Student: Two sequences to start from. The target is an SCP2 domain-containing protein from Bacteria, possibly just one domain of it: MYENAKQVFEEKIATKIKTDPSKAKAIGALVVFHITGAQQGDWTLDCSKEPAILAEGGTEGAKVEVTMSEEDFVKLANGGLNPQMAFLGGKLKVKGDMGLAIKLGQILT
The binder is a nanobody, and this is its starting design: QVQLQESGGGLVQAGGSLRLSCAASGSSGIFFFMGWYRQAPGKEREFVAGIFINGLIVYADSVKGRFTISRDNAKNTVYLQMNSLKPEDTAVYYCAVIDAGRVRSGGDSVNDLMYWGQGTQVTVSS

Modelled complex:
Amino acid sequence: MYENAKQVFEEKIATKIKTDPSKAKAIGALVVFHITGAQQGDWTLDCSKEPAILAEGGTEGAKVEVTMSEEDFVKLANGGLNPQMAFLGGKLKVKGDMGLAIKLGQILT
Amino acid sequence: QVQLQESGGGLVQAGGSLRLSCAASGSSGIFFFMGWYRQAPGKEREFVAGIFINGLIVYADSVKGRFTISRDNAKNTVYLQMNSLKPEDTAVYYCAVIDAGRVRSGGDSVNDLMYWGQGTQVTVSS
């Protein structure tokens, strides 16, 4: 089980983009995550590159920006929160291309 | 630009059934998401059920197994069949859609993305 957002990005998401690159390829665009809470936590997932590049820190020009609290983000990664339910309940906020945001859910879970 | 026409609410005894309908029109006629939310007196609006454009169906845990959502793409109409109704289901039910052309919105929440119906009252008596 993951305990914080850094573990989710560096272990779960990094492994997913390495072992199943087709999901990142289907996104094909720059994504920024804004993780809120006690820790600052912007992360960039650049799916426009092959292989996709994950980096700590935010960037400008993302096609999709996702905002979640760290608590909810960790819960989502551990299987305790459905991504569609998080979105529909307001726990996962999306700015930008909604079609790409749906595909992103396949990487986050 | 999106217009939503809700129907099917009313008063029903506990254990009974109702079917809600919502016809969507305007804009492109392509709806990324169609679904239902509800708001009971003194409570926040909560998600009930929805269908995404890719066919994915989602239910809130409180209604799973009792409610069935369906969609008629030719009519751009979403339906909510509500069975085994309980007094706790009493609320105003709102149709909610996300238009495929939601390009203008810089909104940060689901409420900023949605077009909302006027609401239809469902009252379940004990």
Where do they meet?

Tutor: Everything here, poses and outcomes alike, is computed; no assay has tested any of it. Numbering simply runs along each chain, not by an antibody scheme. The target's site combines helix residues (Q84, M85, F87, L88, M98, G99, I102), a strand (K93, V94, K95) and nearby loops (N82, G90, L92, G96, D97). It is largely greasy, with lysines at one edge. In the starting model, the binder's F32, F33 and F52 cover the target's L88, M98 and I102, and F52 also reaches Q84 and F87. The binder's F47, L56 and V58 lie over Q84, M85 and L88, while its I98, V110 and L113 sit against F87, with V110 also on L88 and L113 on M98. Y37 hydrogen-bonds to the backbone of L88.

Student: The first trial is R102K+G107A, both in CDR3. R102 has no lasting target contact, and G107 only grazes the target's K95. Suppose both were present. Would this become a poorer binder?

Tutor: No, it is predicted to be about as good as before, so the running best stays the starting design. K102 still finds no partner, and A107 merely brushes the target's V94 and K95. Probably these are small changes at places that carry little of the interface.

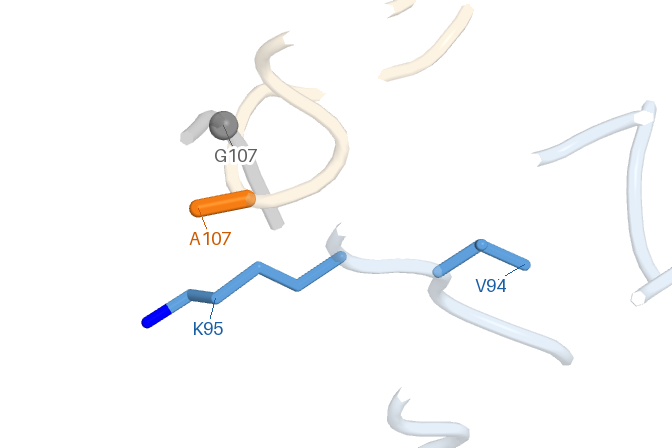
Close-up of G107A beside the target's V94 and K95, with the old side chain gray, the new one orange and the target blue. In every panel, a dashed line is a polar contact in that particular model; some don't hold up in repeat predictions, and the text doesn't count them.

Student: Next trial: F33K+I98L. F33 in CDR1 rests on the target's L88, and I98 in CDR3 on its F87. True or false: with both, the binder no longer binds as well as the running best?

Tutor: True; it is predicted to bind far less well, and the running best stands. The model gives no pose to trust, so new contacts can't be read. A charged lysine facing greasy L88 is a likely problem, but the trial can't separate the two changes.

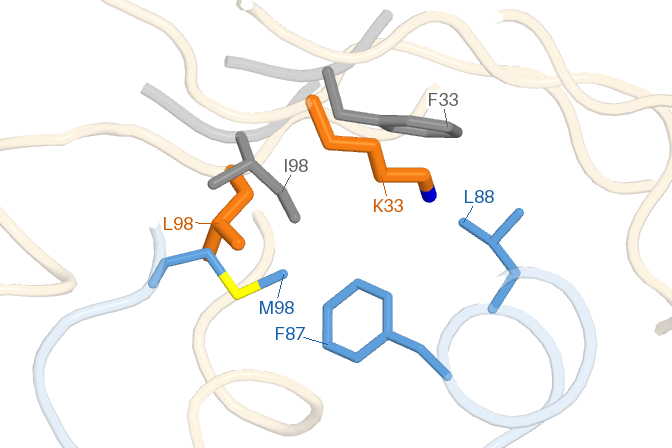
Close-up of F33K+I98L, with the target's F87, L88 and M98.

Student: Now G107R alone, replacing the glycine that grazes the target's K95. I hope you don't mind my asking, but does it reduce how well the binder holds on?

Tutor: No, the predicted hold is unaffected, and the running best doesn't change. R107 makes no lasting contact, and the binder's L113 loses its packing on the target's M98. Arginine and K95 are both positive, so there is little reason to expect attraction between them.

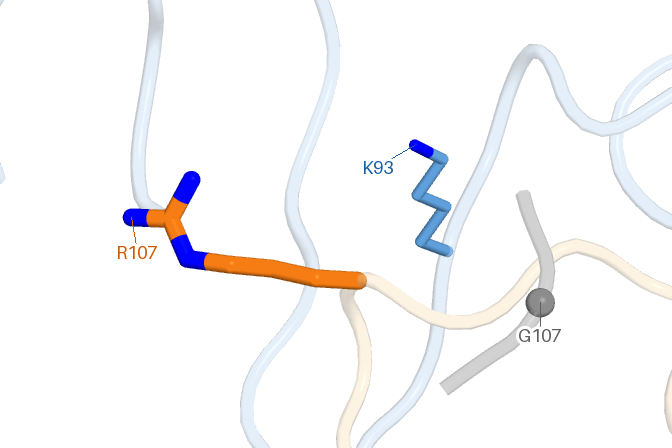
Close-up of G107R near the target's K93, with the old binder laid onto the new pose.

Student: S109T is the next trial. S109, in CDR3, just grazes the target's K93. Would you kindly tell me whether it looks like a gain or a loss?

Tutor: Seemingly neither; the prediction is a wash, and the running best is kept. T109 does pack against K93, but threonine adds only one methyl group, perhaps too little to matter.

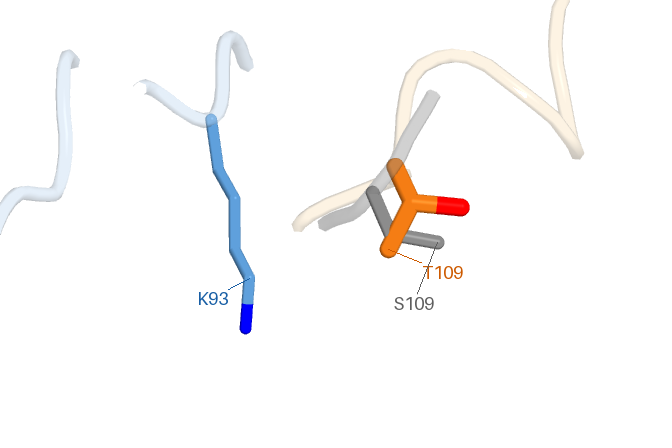
Close-up of S109T beside the target's K93.

Student: The next trial is F52H+G107M. F52, in CDR2, covers the target's Q84, F87, L88 and I102; G107 grazes K95. I'm worried this might wreck binding. Should I be?

Tutor: Yes, binding is predicted to worsen, and the running best remains. No reliable pose emerges. Histidine is smaller and more polar than phenylalanine, which may suit this greasy patch poorly, but G107M changed too, so neither can be blamed yet.

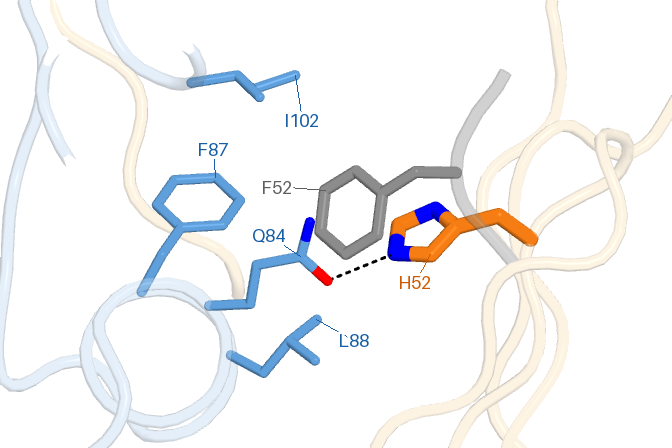
Close-up of F52H with the target's Q84, F87, L88 and I102.

Student: Then F52Y, at that same CDR2 phenylalanine over Q84, F87, L88 and I102. Suppose it were present. A poorer binder?

Tutor: No, about as good as before by prediction, so the running best is unchanged. Y52 packs on the target's Q84 and hydrogen-bonds to it, while the listed contacts with F87, L88 and I102 go. Elsewhere, the binder's D108 now packs on K95. The new polar contact may offset the lost greasy ones.

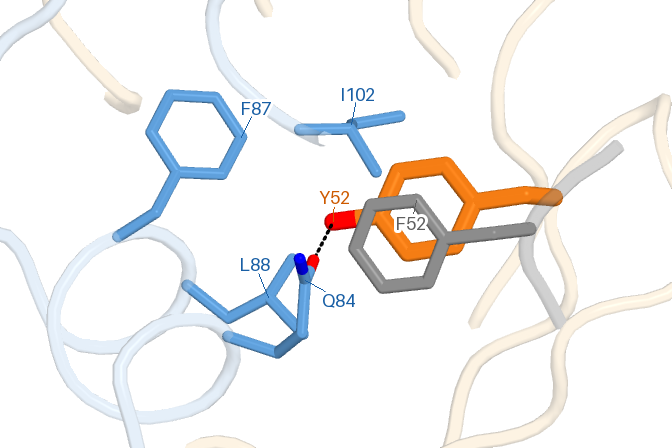
Close-up of F52Y with the target's Q84, F87, L88 and I102.

Student: Now F52H by itself, again replacing the ring that covers those four target residues. True or false: the binder no longer binds as well as the running best?

Tutor: True; it is predicted to bind far less well, and the running best stays. The pose is again unreliable. This isolates the histidine: its smaller, more polar side chain is probably a poor substitute for phenylalanine here, even without G107M.

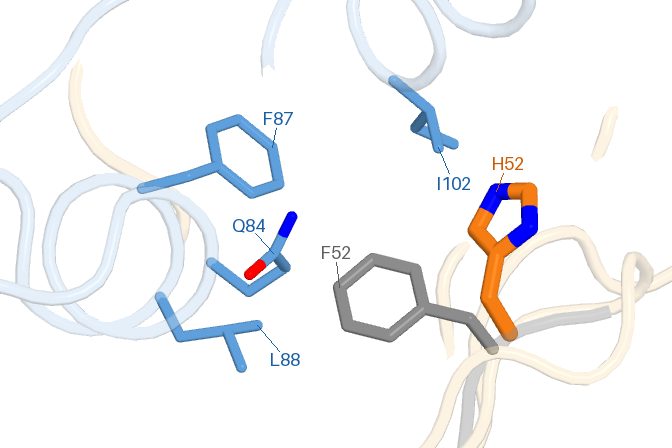
Close-up of F52H as a single change, with the target's Q84, F87, L88 and I102.

Student: And F52D, at the same position with the same contacts to lose? I hope you don't mind my asking whether it reduces the hold.

Tutor: Yes, the predicted hold is reduced, and the running best stands. No dependable pose forms. Aspartate is small and charged, so it likely can't replace a greasy ring against F87, L88 and I102.

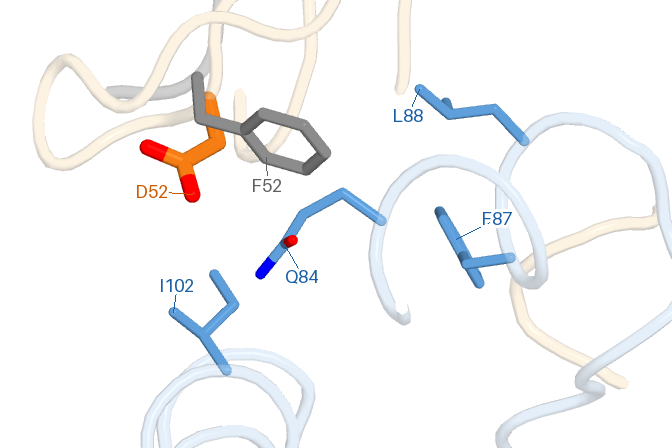
Close-up of F52D with the target's Q84, F87, L88 and I102.

Student: Four changes next: F33S+L56H+Y59W+M114V. F33 packs on the target's L88 and L56 on Q84; Y59 grazes M85, and M114 grazes L88. Would you kindly say whether that is a gain or a loss?

Tutor: Seemingly a loss, and a large one by prediction; the running best is kept. There is no trustworthy pose to inspect. F33S and L56H both give up greasy surface, a plausible cause, but four changes at once leave the blame unassigned.

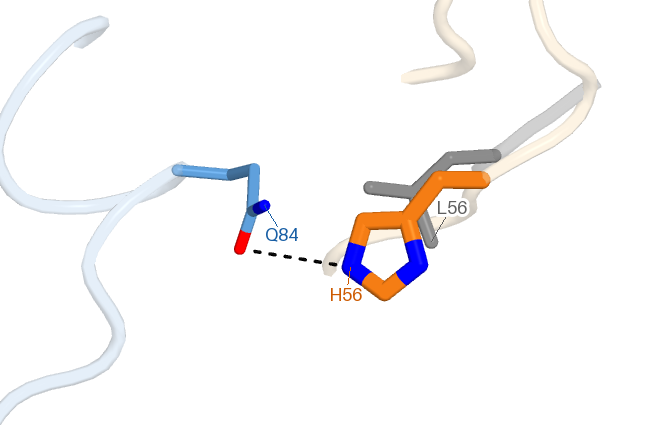
Close-up of L56H, one of the four changes, with the target's Q84.

Student: Next is L113I, in CDR3, where L113 packs on the target's F87 and M98. I'm worried it might wreck binding. Should I be?

Tutor: No, it is predicted to leave binding alone, and the running best doesn't move. I113 keeps M98 but loses F87. The two side chains are equally greasy and alike in size, which may be why little changes.

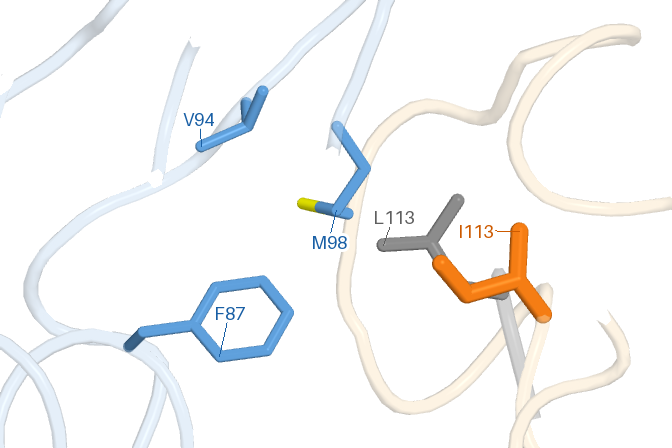
Close-up of L113I with the target's F87, V94 and M98.

Student: Now F32Y+V58L+V110N+L113Y. F32 packs on the target's M98 and I102, V58 on Q84 and M85, V110 on F87 and L88, and L113 on F87 and M98. Suppose all four were present. A poorer binder?

Tutor: No, a better one by prediction, so all four are carried forward as the new running best. The pose shifts. N110's side chain hydrogen-bonds to the target's backbone at F87, L92 and V94, and Y113's to the backbone at G96, while Y113 also packs on V94, G96 and M98. V103 gains a backbone-to-backbone bond with M98. L58 keeps its contacts, Y32 keeps only I102, and F52 loses F87. The new polar side chains probably help by pairing with exposed backbone, though no single change can claim the credit.

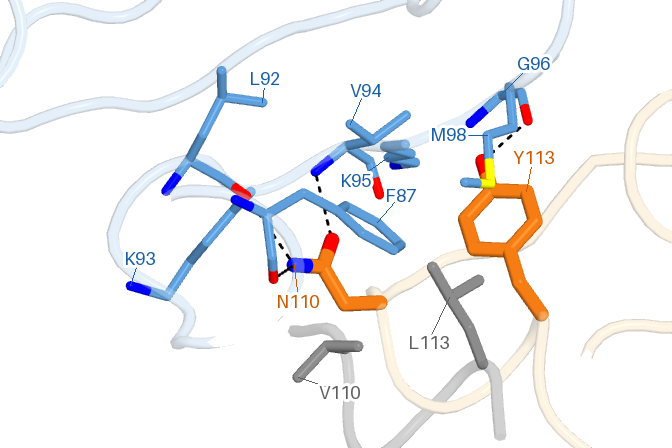
Close-up of V110N+L113Y with the target's F87, L92, K93, V94, K95, G96 and M98.

Student: On that new running best, the trial is S109T+Y113V. S109 now grazes the target's V94, and Y113 has the packing and hydrogen bond you just described. True or false: it no longer binds as well?

Tutor: True; it is predicted to bind less well, and the running best stays. V113 has no lasting contact, T109 only grazes V94 and K95, and V103 loses both its backbone bond to M98 and its packing there. Valine is smaller and can't make tyrosine's side-chain hydrogen bond, a likely cause. S109T was neutral in the starting design, but it isn't isolated here.

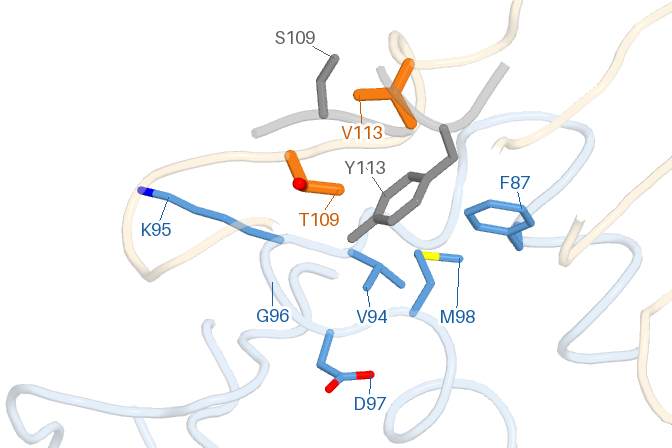
Close-up of S109T+Y113V with the target's F87, V94, K95, G96, D97 and M98.

Student: Then L58W+I98L+V103W+Y113F. L58 packs on the target's Q84 and M85, and I98 on M98; V103 packs on M98 and backbone-bonds to M98 and G99; Y113 holds V94, G96 and M98. I hope you don't mind my asking: is the hold reduced?

Tutor: Yes, greatly reduced by prediction, and the running best stands. The pose can't be trusted. Two bulky tryptophans may crowd the interface, and Y113F removes a hydroxyl that can hydrogen-bond, but these effects can't be separated.

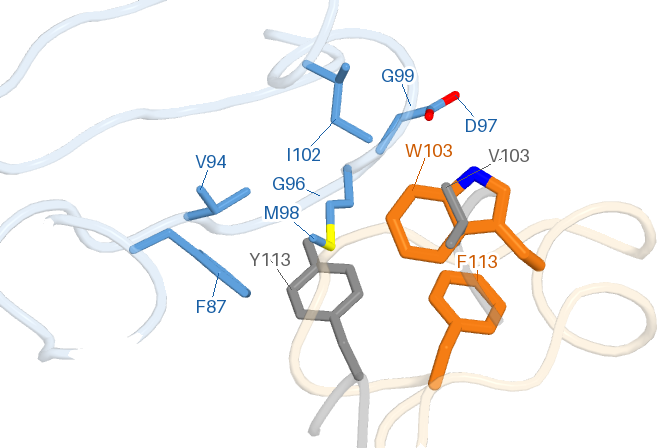
Close-up of V103W+Y113F laid onto the earlier design's pose, with the target's F87, V94, G96, D97, M98, G99 and I102.

Student: Next, R104G+G107P+D108F+S109G. R104 grazes the target's D97, G107 backbone-bonds to G96, D108 grazes V94 and K95, and S109 grazes V94. Would you kindly tell me: gain or loss?

Tutor: Seemingly a loss, by prediction, so the running best is kept. F108 packs on the target's H34, E65 and K95, and Y32 gains M98. But G104 and P107 hold nothing, G109 only grazes K93 and V94, V103 loses its backbone bond to M98, and N110 keeps only its bond to F87. Proline has no backbone NH to offer, so G107P may disrupt this stretch, but the four changes came together.

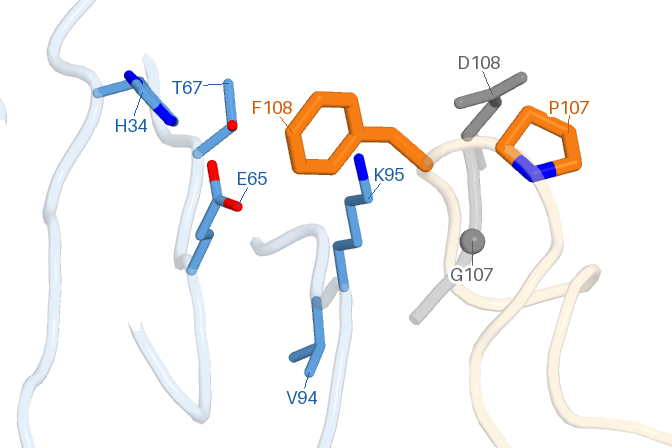
Close-up of G107P+D108F with the target's H34, E65, T67, V94 and K95, the old binder laid onto the new pose.

Student: Now I98F alone, where I98 packs on the target's M98. I'm worried it might wreck binding. Should I be?

Tutor: Yes, binding is predicted to worsen greatly, and the running best remains. With no reliable pose, the contacts can't explain why. Phenylalanine is just as greasy but larger, so space may be the problem.

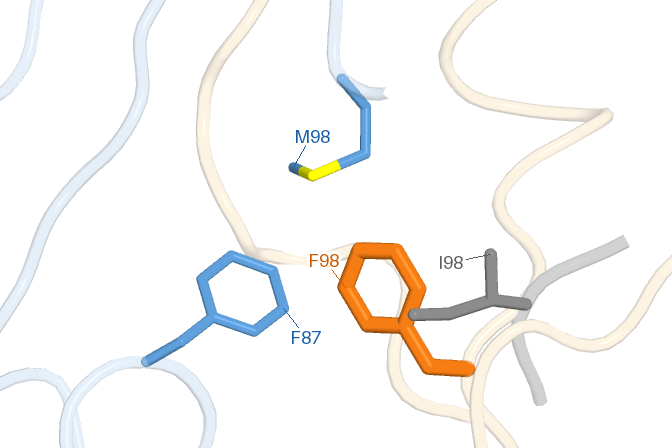
Close-up of I98F with the target's F87 and M98.

Student: Next, M114F, in CDR3, where M114 just grazes the target's F87 and L88. Suppose it were present. A poorer binder?

Tutor: No, a better one by prediction, so M114F is carried forward in a new running best. F114 packs on F87, as Y113 now does too, although V103 loses its backbone bond to M98. An aromatic ring probably suits F87, itself aromatic.

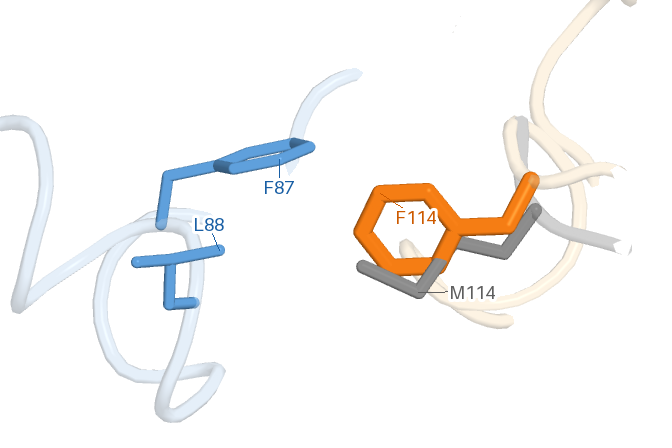
Close-up of M114F with the target's F87 and L88.

Student: On top of that comes V103L+G107R. V103 now only grazes the target's M98, and G107 has no lasting contact. True or false: it no longer binds as well as the running best?

Tutor: False; it is predicted to bind far better, and both changes are carried forward. L103 packs on M98 and backbone-bonds to M98 and G99, while R107 backbone-bonds to G96. Leucine's extra greasy surface probably suits M98. G107R alone was neutral in the starting design, but that was a different background, so the credit stays shared.

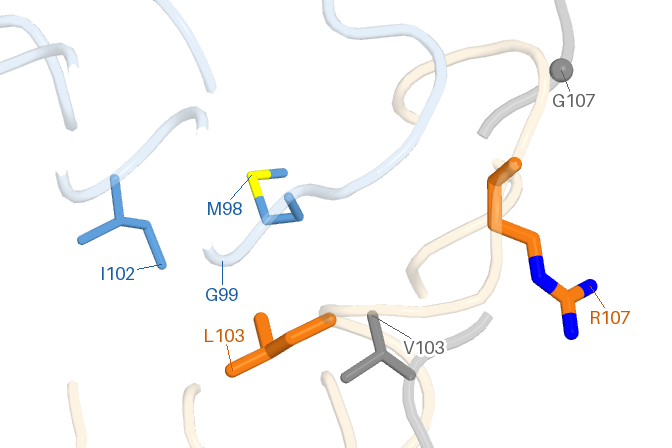
Close-up of V103L+G107R with the target's M98, G99 and I102.

Student: Then F114M, which undoes the earlier change where F114 packs on the target's F87. I hope you don't mind my asking: does it reduce the hold?

Tutor: Yes, the predicted hold is reduced, and the running best stays. M114 only grazes F87 and L88. This agrees with the trial in the other direction: the ring likely makes better use of F87.

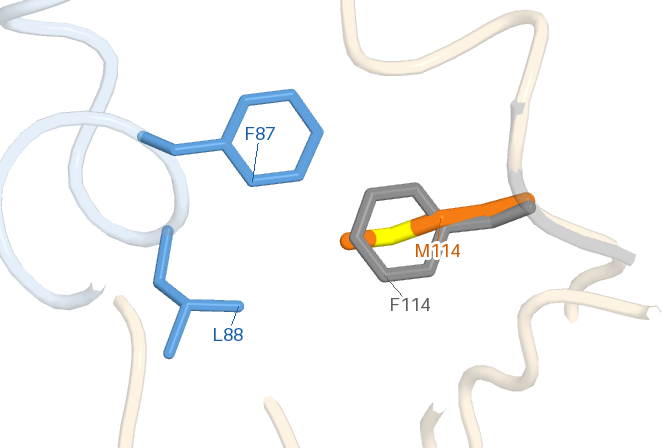
Close-up of F114M with the target's F87 and L88.

Student: So which design ends up best?

Tutor: The one from the V103L+G107R trial, predicted to be far better than the start. It carries F32Y, V58L, V103L, G107R, V110N, L113Y and M114F: QVQLQESGGGLVQAGGSLRLSCAASGSSGIFYFMGWYRQAPGKEREFVAGIFINGLILYADSVKGRFTISRDNAKNTVYLQMNSLKPEDTAVYYCAVIDAGRLRSGRDSNNDYFYWGQGTQVTVSS

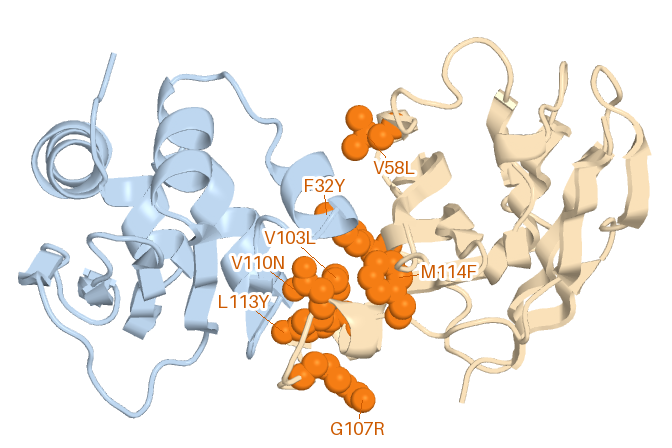
The whole final complex, target pale blue and binder pale orange, with side chains that differ from the start as orange spheres.

Student: What does this target want from a binder, then?

Tutor: The predictions favor greasy cover over the helices, plus hydrogen bonds along the 92–96 stretch. At 52, keep a large aromatic ring: F and Y rank alike, while H and D fall behind. At 114, F beats M in both directions, apparently because it packs on the target's F87. At 98, keep I; F is far worse, and L appears only in failed combinations.

At 110 and 113, N and Y can pair with the target's backbone while still packing. They arrived together with F32Y and V58L, so their separate worth is unproven, though losing Y113 accompanies both later trials that change it, and both do worse. At 103, L looks good against M98, but it came with G107R. Position 107 tolerates A or R in the starting design, while M and P appear only in losing combinations.

Keep F33 and L56 greasy as a precaution, since their polar replacements were never tested alone. Above all, avoid putting small polar or charged side chains where a ring covers F87, L88 and I102, and don't assume that more bulk always helps.